A tryptophan one residue from the C-terminus marks the site addressed here, on a DUF3024 domain-containing protein from the Terrabacteria group. The binder is a 121-residue nanobody. Every structure and binding outcome below is predicted, and none is measured.

Target: MAAVRDLDLARIRAYCAQRLPAQHRGEARVEATVRGRSVTIFDCRPPWQANLTEWSRVPVAQLRFDLVEERWTLYWADRNSRWHLYDDIEPGTVTELLAEIDRDPINIFWG

Starting nanobody: EVQLVESGGGLVQAGGFLRLSCELRGSTFSTSNMAWFRQAPGKEREFVAGMGKVPRYAEFVKGRFTISRDNAKSTVYLQMSSLKPEDTAIYFCARGVLAKYIDELSMMDYWGRGTQVTVSS

In silico complex, binder last:
Amino acid sequence: MAAVRDLDLARIRAYCAQRLPAQHRGEARVEATVRGRSVTIFDCRPPWQANLTEWSRVPVAQLRFDLVEERWTLYWADRNSRWHLYDDIEPGTVTELLAEIDRDPINIFWG
Amino acid sequence: EVQLVESGGGLVQAGGFLRLSCELRGSTFSTSNMAWFRQAPGKEREFVAGMGKVPRYAEFVKGRFTISRDNAKSTVYLQMSSLKPEDTAIYFCARGVLAKYIDELSMMDYWGRGTQVTVSS
Repeated sequence: MAAVRDLDLARIRAYCAQRLPAQHRGEARVEATVRGRSVTIFDCRPPWQANLTEWSRVPVAQLRFDLVEERWTLYWADRNSRWHLYDDIEPGTVTELLAEIDRDPINIFWG
Repeated sequence: EVQLVESGGGLVQAGGFLRLSCELRGSTFSTSNMAWFRQAPGKEREFVAGMGKVPRYAEFVKGRFTISRDNAKSTVYLQMSSLKPEDTAIYFCARGVLAKYIDELSMMDYWGRGTQVTVSS
């Protein structure tokens, strides 16, 4: 079963890393998680109560690779963490979709 | 440690003006999503206004309040005008996880202690 290509994953993770500079990693993180042919970008925040140890993970965007078309498709998360097709851009490269996430023209990824 | 420090509340007559301020300490302000919520006695805390890059307002605001920010002072403001007795509440500054959820109570990771606004008739 084909997995996410190493170069594509590296590009996604590089975007996540540049989103928040290293000096702010104690305050917030942007992380990518791979599951099959999907890569999900999360905004992560530390627990704010002294007795909590787990960071929150809020889904922002999901990139799904289509093996037949050999293109990536972009999804956004609603308030119930359900995924919906982002159809303001056609399927394409990781680089094209990351640029769209960053631009966020309809304020649906970061806001 | 991240802190939100509100100021500017007080007693004002109906039709009056107040400007609330909230300074963010211990974190980077320019990339922070800032919001104002309010809570009247016996009521649930409700969204008033919020700002990542662009301002958003609750429907009841109807142009009476303006949110703004001054990144040099790490401060977000709520300019309130045409105040009504029903605006009487404790006003809380909060920082949001994501700007797209700036109106969601559960998506605020830090809260100030609040500042009282009382509007007399």

Numbering runs sequentially along each chain, without an antibody scheme. Initially, the binder's CDR3 loop lies against that tryptophan, target Trp110, and reaches target Arg45 and Arg79, while CDR1 meets target His24 and Glu27. Each round makes replacements in the incumbent, the best design so far, and is judged against it.

## Round 1: position 28

What happens when binder Thr28, in CDR1, goes to Asp?

Result: Predicted affinity decreases sharply. Thr28 hydrogen-bonds to target His24 and packs against it, whereas the variant has no reliable pose. Asp lacks threonine's hydroxyl and methyl, and its negative charge may be unwelcome near target Glu27. The incumbent stays.

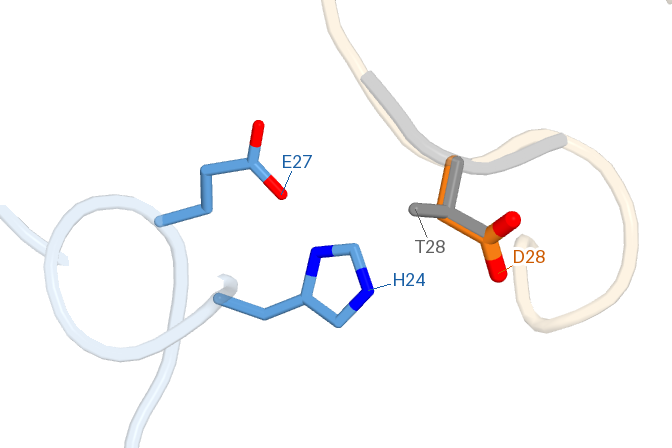
Thr28 to Asp, laid onto the earlier pose near target His24 and Glu27, with the old side chain gray, the new one orange and target residues blue. These views use one predicted model apiece and draw its polar contacts as dashes; the description keeps to bonds found in a majority of the models.

## Round 2: position 109

How does binder Asp109 to Trp, in CDR3, fare?

Result: Predicted binding is weaker. Asp109 forms a salt bridge with target Arg45, and with Trp the nanobody cannot be placed confidently. The bulky indole may be hard to accommodate, so the lost charge need not be the cause. Asp109 is kept.

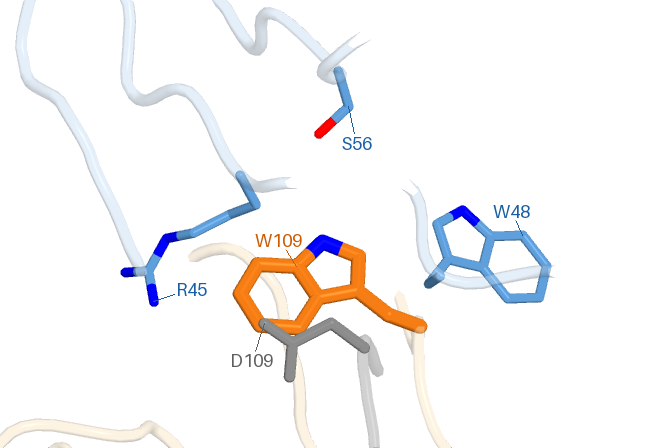
Asp109 to Trp, with target Arg45, Trp48 and Ser56.

## Round 3: position 103

What follows from binder Asp103 to Trp, also in CDR3?

Result: The replacement is strongly disfavored by the calculation. Asp103 pairs with the charge of target Arg79, while the variant yields no dependable complex. This round alone cannot separate losing the salt bridge from adding a large ring. Nothing is carried forward.

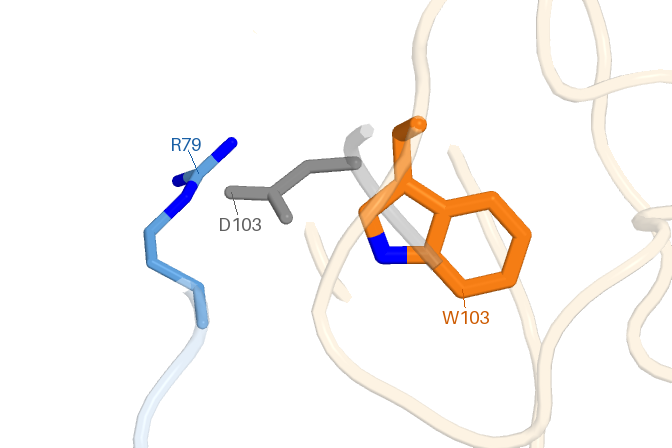
Asp103 to Trp, beside target Arg79.

## Round 4: position 103

And what about binder Asp103 to Leu?

Result: This is predicted to be neutral. Leu103 makes no lasting target contact, and binder Glu104 stops packing against target Arg79. Meanwhile, binder Lys100 gains a hydrogen bond to the backbone of target Phe109 and packs against target Trp110. The Asp103 salt bridge thus looks dispensable, suggesting that size or shape is the trouble with Trp. The incumbent keeps Asp.

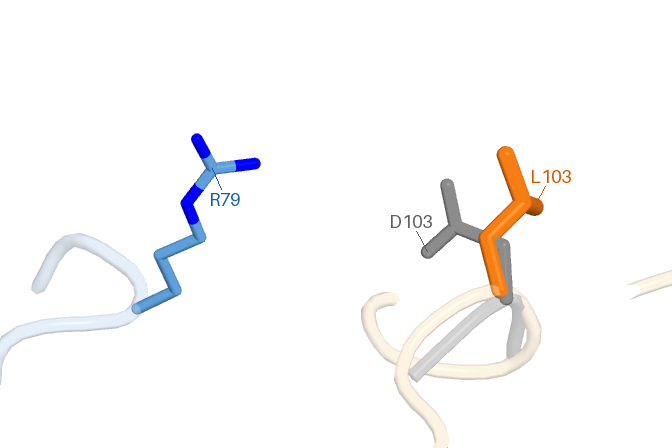
Asp103 to Leu, beside target Arg79.

## Round 5: positions 98 and 103

What do binder Leu98 to Ile and Asp103 to Met do together in CDR3?

Result: The pair is predicted to impair binding severely. Leu98 rests against target Asp43, Val58 and Trp110, and Asp103 pairs with target Arg79, but the variant's placement is uncertain. Ile branches closer to the backbone and may fit less well, although neither replacement is tested alone and neither can take the blame. Both are dropped.

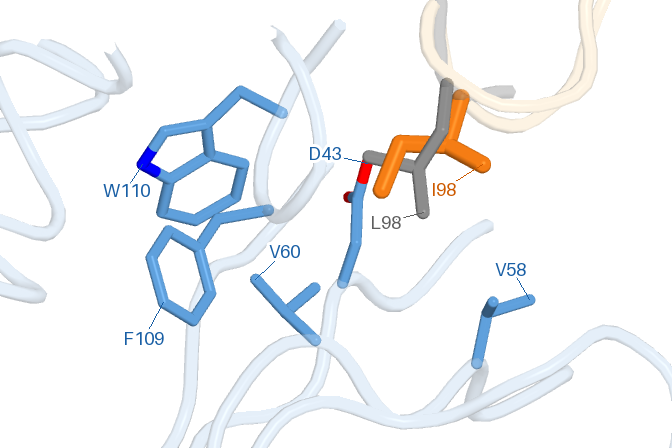
Leu98 to Ile, among target Asp43, Val58, Val60, Phe109 and Trp110.

## Round 6: position 95

How does the calculation treat binder Arg95 to Lys, at the base of CDR3?

Result: Predicted affinity decreases greatly, and no trustworthy pose emerges. Arg95 lies near the like charge of target Arg45, and Lys keeps that charge, so the contacts do not explain the loss. Perhaps the broader guanidinium group helps support the loop. Arg95 stays.

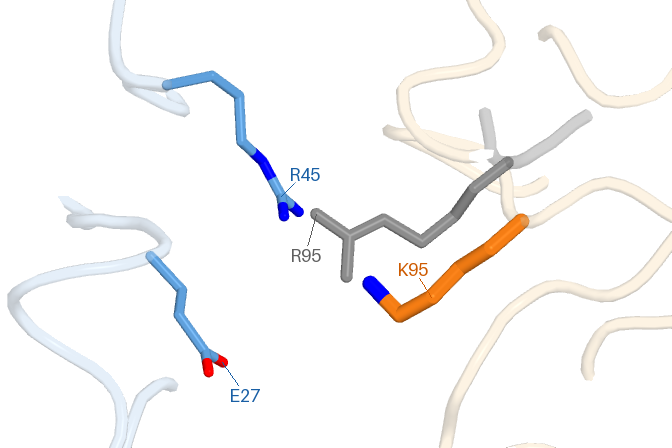
Arg95 to Lys, with target Glu27 and Arg45.

## Round 7: positions 31 and 96

What comes of combining binder Thr31 to Trp, in CDR1, with Gly96 to Ser, in CDR3?

Result: Predicted binding is stronger. Neither original residue holds a steady contact with the target, and nor does Ser96. Trp31, however, lies against target Leu20, Pro21 and His24, whose nonpolar and ring surfaces plausibly suit an indole. Ser96 could also help by restricting the loop, so the gain belongs to the pair. Both enter the incumbent.

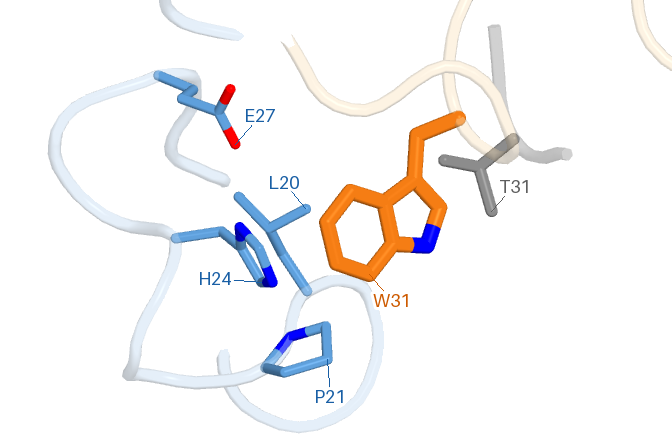
Thr31 to Trp, with target Leu20, Pro21, His24 and Glu27.

## Round 8: position 98

What is the effect of binder Leu98 to Phe?

Result: The replacement is predicted to be beneficial. In the incumbent, Leu98 touches target Asp43 and Trp110. Phe98 instead meets target Asp43, Arg45, Trp48 and Val58, and binder Ser106 and Met107 also engage target Trp48. Binder Ser27 and Thr28 give up their hydrogen bonds to target Glu27 and His24. The broad aromatic ring and the extra CDR3 contacts appear to outweigh that cost. Phe98 is carried forward.

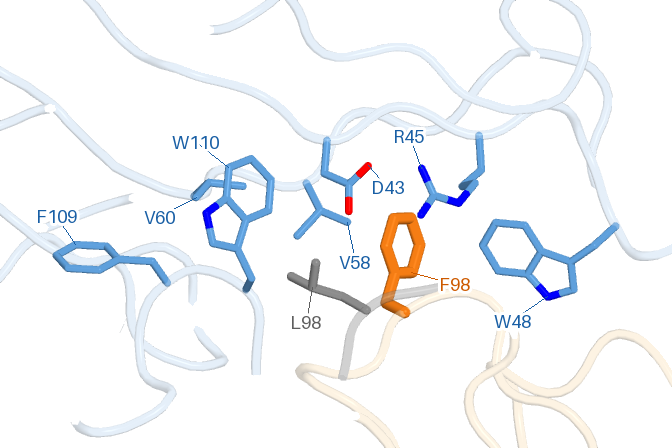
Leu98 to Phe, with target Asp43, Arg45, Trp48, Val58 and Trp110.

## Round 9: position 107

Where does binder Met107 to Leu, in CDR3, lead?

Result: Predicted affinity decreases. Both side chains pack against target Trp48, so the contacts offer no clear explanation. The flexible, sulfur-bearing chain of Met may follow the indole better than branched Leu does. Met107 remains.

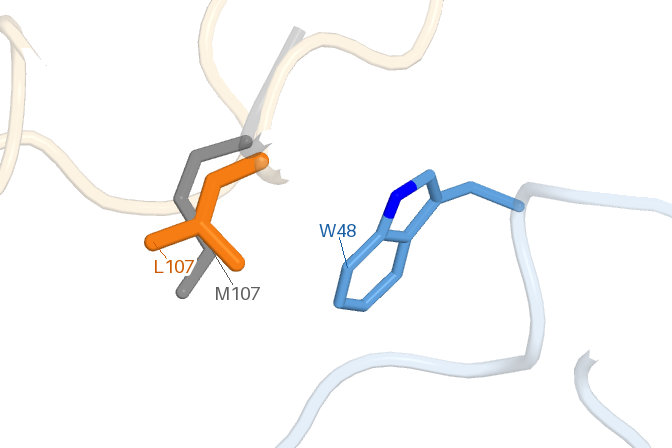
Met107 to Leu, beside target Trp48.

## Round 10: position 101

What happens when binder Tyr101 to Phe removes a hydroxyl from CDR3?

Result: The variant is disfavored by the calculation. Phe101 retains tyrosine's packing against target Val58 and Arg79 and adds target Asp78. Binder Phe98 and Lys100 gain contacts too, but binder Ser106 and Met107 let go of target Trp48. The hydroxyl may suit these charged surroundings and help seat the whole loop. Tyr101 is retained.

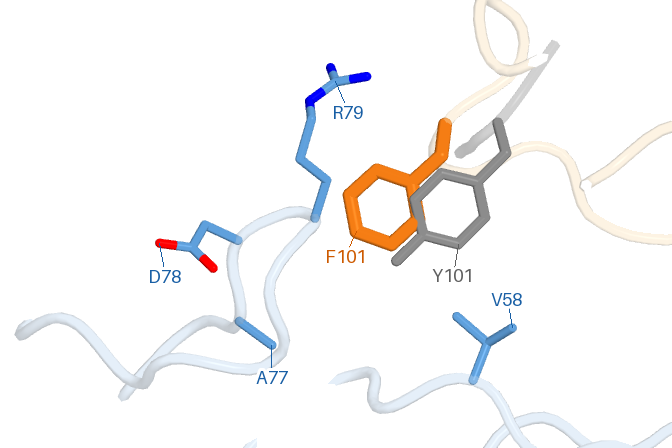
Tyr101 to Phe, with target Val58, Ala77, Asp78 and Arg79.

## Round 11: position 97

How does binder Val97 to Glu, in CDR3, turn out?

Result: It is predicted to be highly deleterious. Val97 packs against target Arg45 and Trp48, and its backbone hydrogen-bonds to that arginine. The Glu variant has no credible pose. Despite the nearby positive charge, this spot probably needs a compact nonpolar group, and target Glu27 may repel an acid. The incumbent is unchanged.

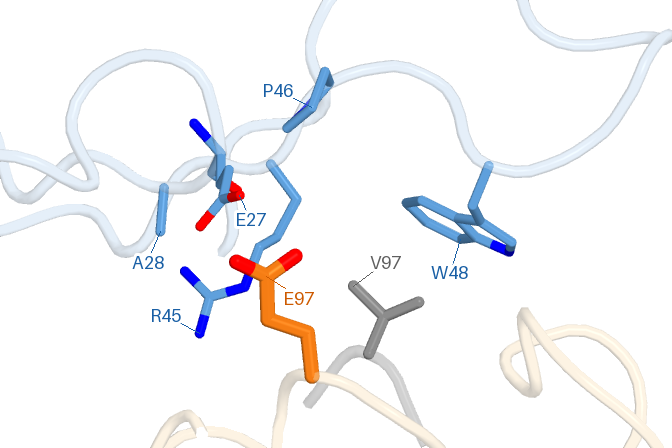
Val97 to Glu, laid onto the earlier pose near target Glu27, Arg45 and Trp48.

## Round 12: position 100

What does the charge reversal of binder Lys100 to Glu do in CDR3?

Result: Predicted binding is much weaker, and the complex is no longer modelled with confidence. Lys100 donates a hydrogen bond to the backbone of target Ala77. A carboxylate cannot do the same, and would probably be repelled by the carbonyl oxygens and acidic groups nearby. Lys100 stays.

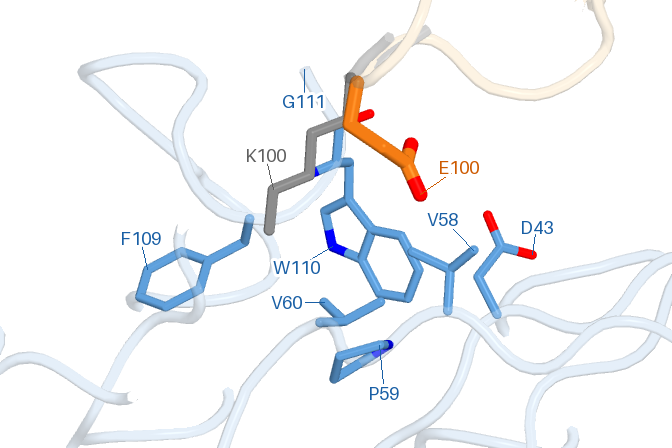
Lys100 to Glu, laid onto the earlier pose near target Asp43, Val58, Phe109, Trp110 and Gly111.

## Round 13: positions 99 and 108

What results from binder Ala99 to Thr together with Met108 to Ser, both in CDR3?

Result: Predicted affinity is essentially unchanged. Thr99 sits against target Gly111 just as Ala does, and residue 108 only grazes target Trp48 in either form. Binder Phe98 and Lys100 pick up contacts without a net benefit. These positions seem tolerant, though opposing effects could cancel. Neither replacement is adopted.

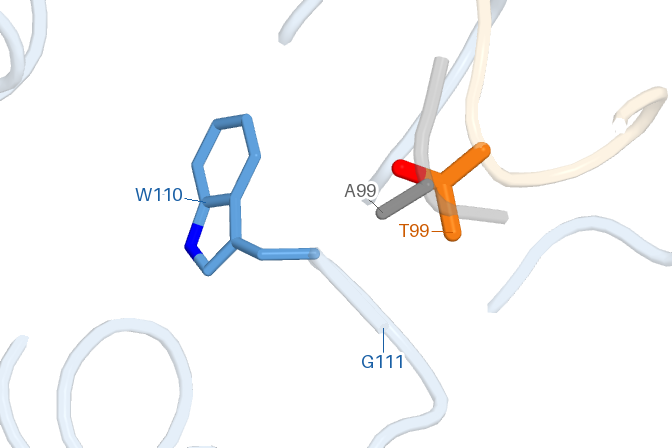
Ala99 to Thr, beside target Trp110 and Gly111.

## Round 14: position 53

How does binder Lys53 to Trp, in CDR2, affect the complex?

Result: It is predicted to impair binding greatly. Lys53 only skims target Arg103, Asp104, Asn107 and Gly111. In a shifted pose, Trp53 lodges against target Leu20, Val30, Asp43, Arg45 and Trp110 and hydrogen-bonds to Asp43. Binder Trp31 leaves target Pro21, and binder Val97 loses its backbone bond to target Arg45. The new ring seems to compete with CDR3 for the same surface, gaining contacts at the expense of the overall fit. Lys53 is kept.

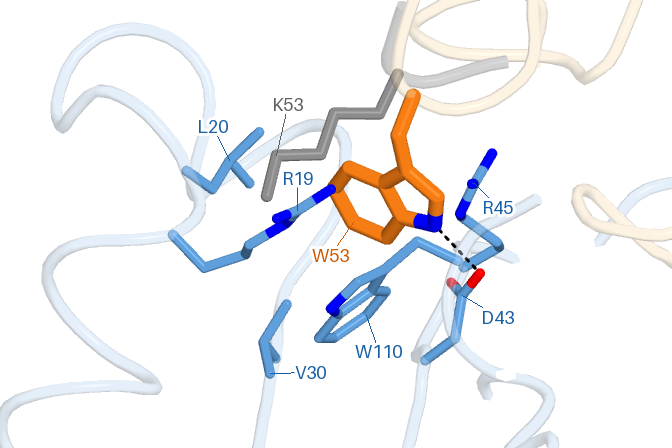
Lys53 to Trp, with the old binder laid onto the new pose near target Leu20, Val30, Asp43, Arg45 and Trp110.

## Round 15: position 109

What happens with binder Asp109 to Ser?

Result: Predicted affinity increases. In this incumbent, Asp109 rests against target Trp48 and no longer pairs with target Arg45. The pose shifts, bringing Ser109 against target Glu27, where an acid would probably be repelled. Binder Arg95 gains a salt bridge to that glutamate and a hydrogen bond to target His24. Binder Ser96 hydrogen-bonds to target Arg45, while binder Val97 leaves target Arg45 and Trp48. Given the earlier Trp result, small size as well as neutrality seems to matter. Ser109 joins the incumbent.

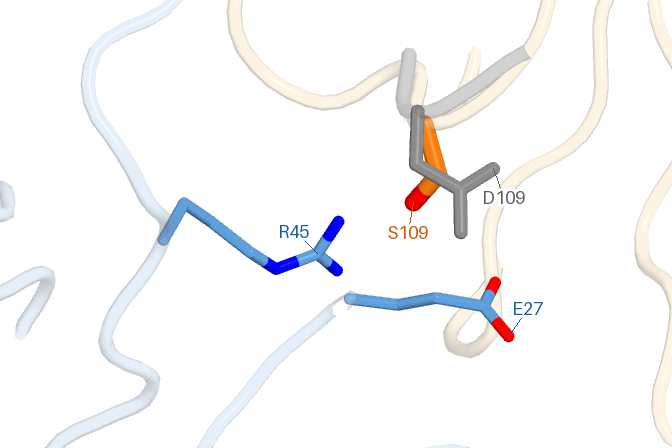
Asp109 to Ser, with the old binder laid onto the new pose near target Glu27 and Arg45.

## Round 16: position 106

What difference does binder Ser106 to Arg make in CDR3?

Result: The replacement is predicted to be neutral. Both residues lie against target Trp48, and binder Tyr101 gains a hydrogen bond to the backbone of target Asp78. Arginine can stack on an indole, but it brings no evident advantage here. The incumbent keeps Ser106.

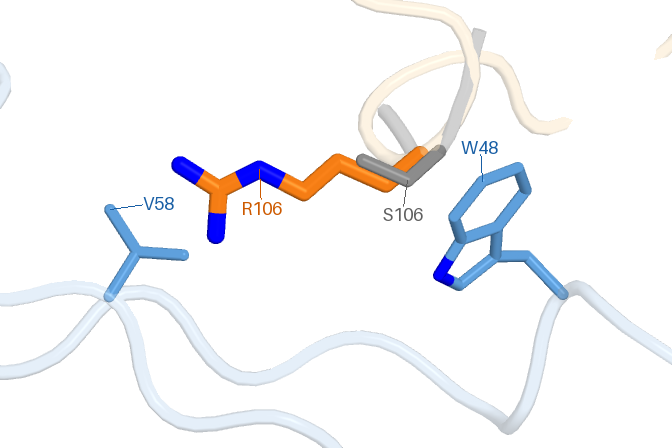
Ser106 to Arg, with target Trp48 and Val58.

## What the target wants

The best design comes from round 15 and carries Thr31 to Trp, Gly96 to Ser, Leu98 to Phe and Asp109 to Ser. Its interface is confidently modelled, and its predicted binding is far stronger than that of the starting nanobody.

Final nanobody: EVQLVESGGGLVQAGGFLRLSCELRGSTFSWSNMAWFRQAPGKEREFVAGMGKVPRYAEFVKGRFTISRDNAKSTVYLQMSSLKPEDTAIYFCARSVFAKYIDELSMMSYWGRGTQVTVSS

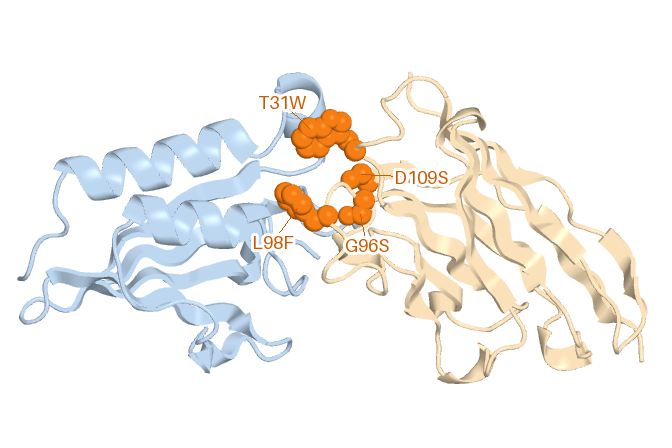
The whole final complex, with the target pale blue, the binder pale orange and the side chains that differ from the start as orange spheres.

The predictions favor an interface carried by CDR3, with nonpolar side chains at its center. In the final pose, binder Phe98 sits among target Arg19, Leu20, Val30, Asp43 and Trp110, and binder Val97 meets target Leu20, His24 and Glu27. Binder Trp31, tested only together with Ser96, covers target Leu20, Pro21 and His24. Binder Tyr101 and Met107 flank target Val58, and each is preferred to its close analogue, Phe and Leu respectively.

Around this center, the calculation favors specific polar partners. Binder residues 99 and 100 pair their backbone with that of target Trp110, while Lys100 bonds to the backbone of target Ala77 and Ile108. Target Glu27 suits Arg at binder position 95 and a small, neutral residue at 109. Binder Asp103 and Glu104 form salt bridges with target Arg79, although Leu is tolerated at 103. Positions 99, 106 and 108 also appear to allow some variation.

The predictions argue against acids at binder positions 28, 97 and 100, Lys at 95, Trp at 53, 103 or 109, and the combination of Ile98 with Met103.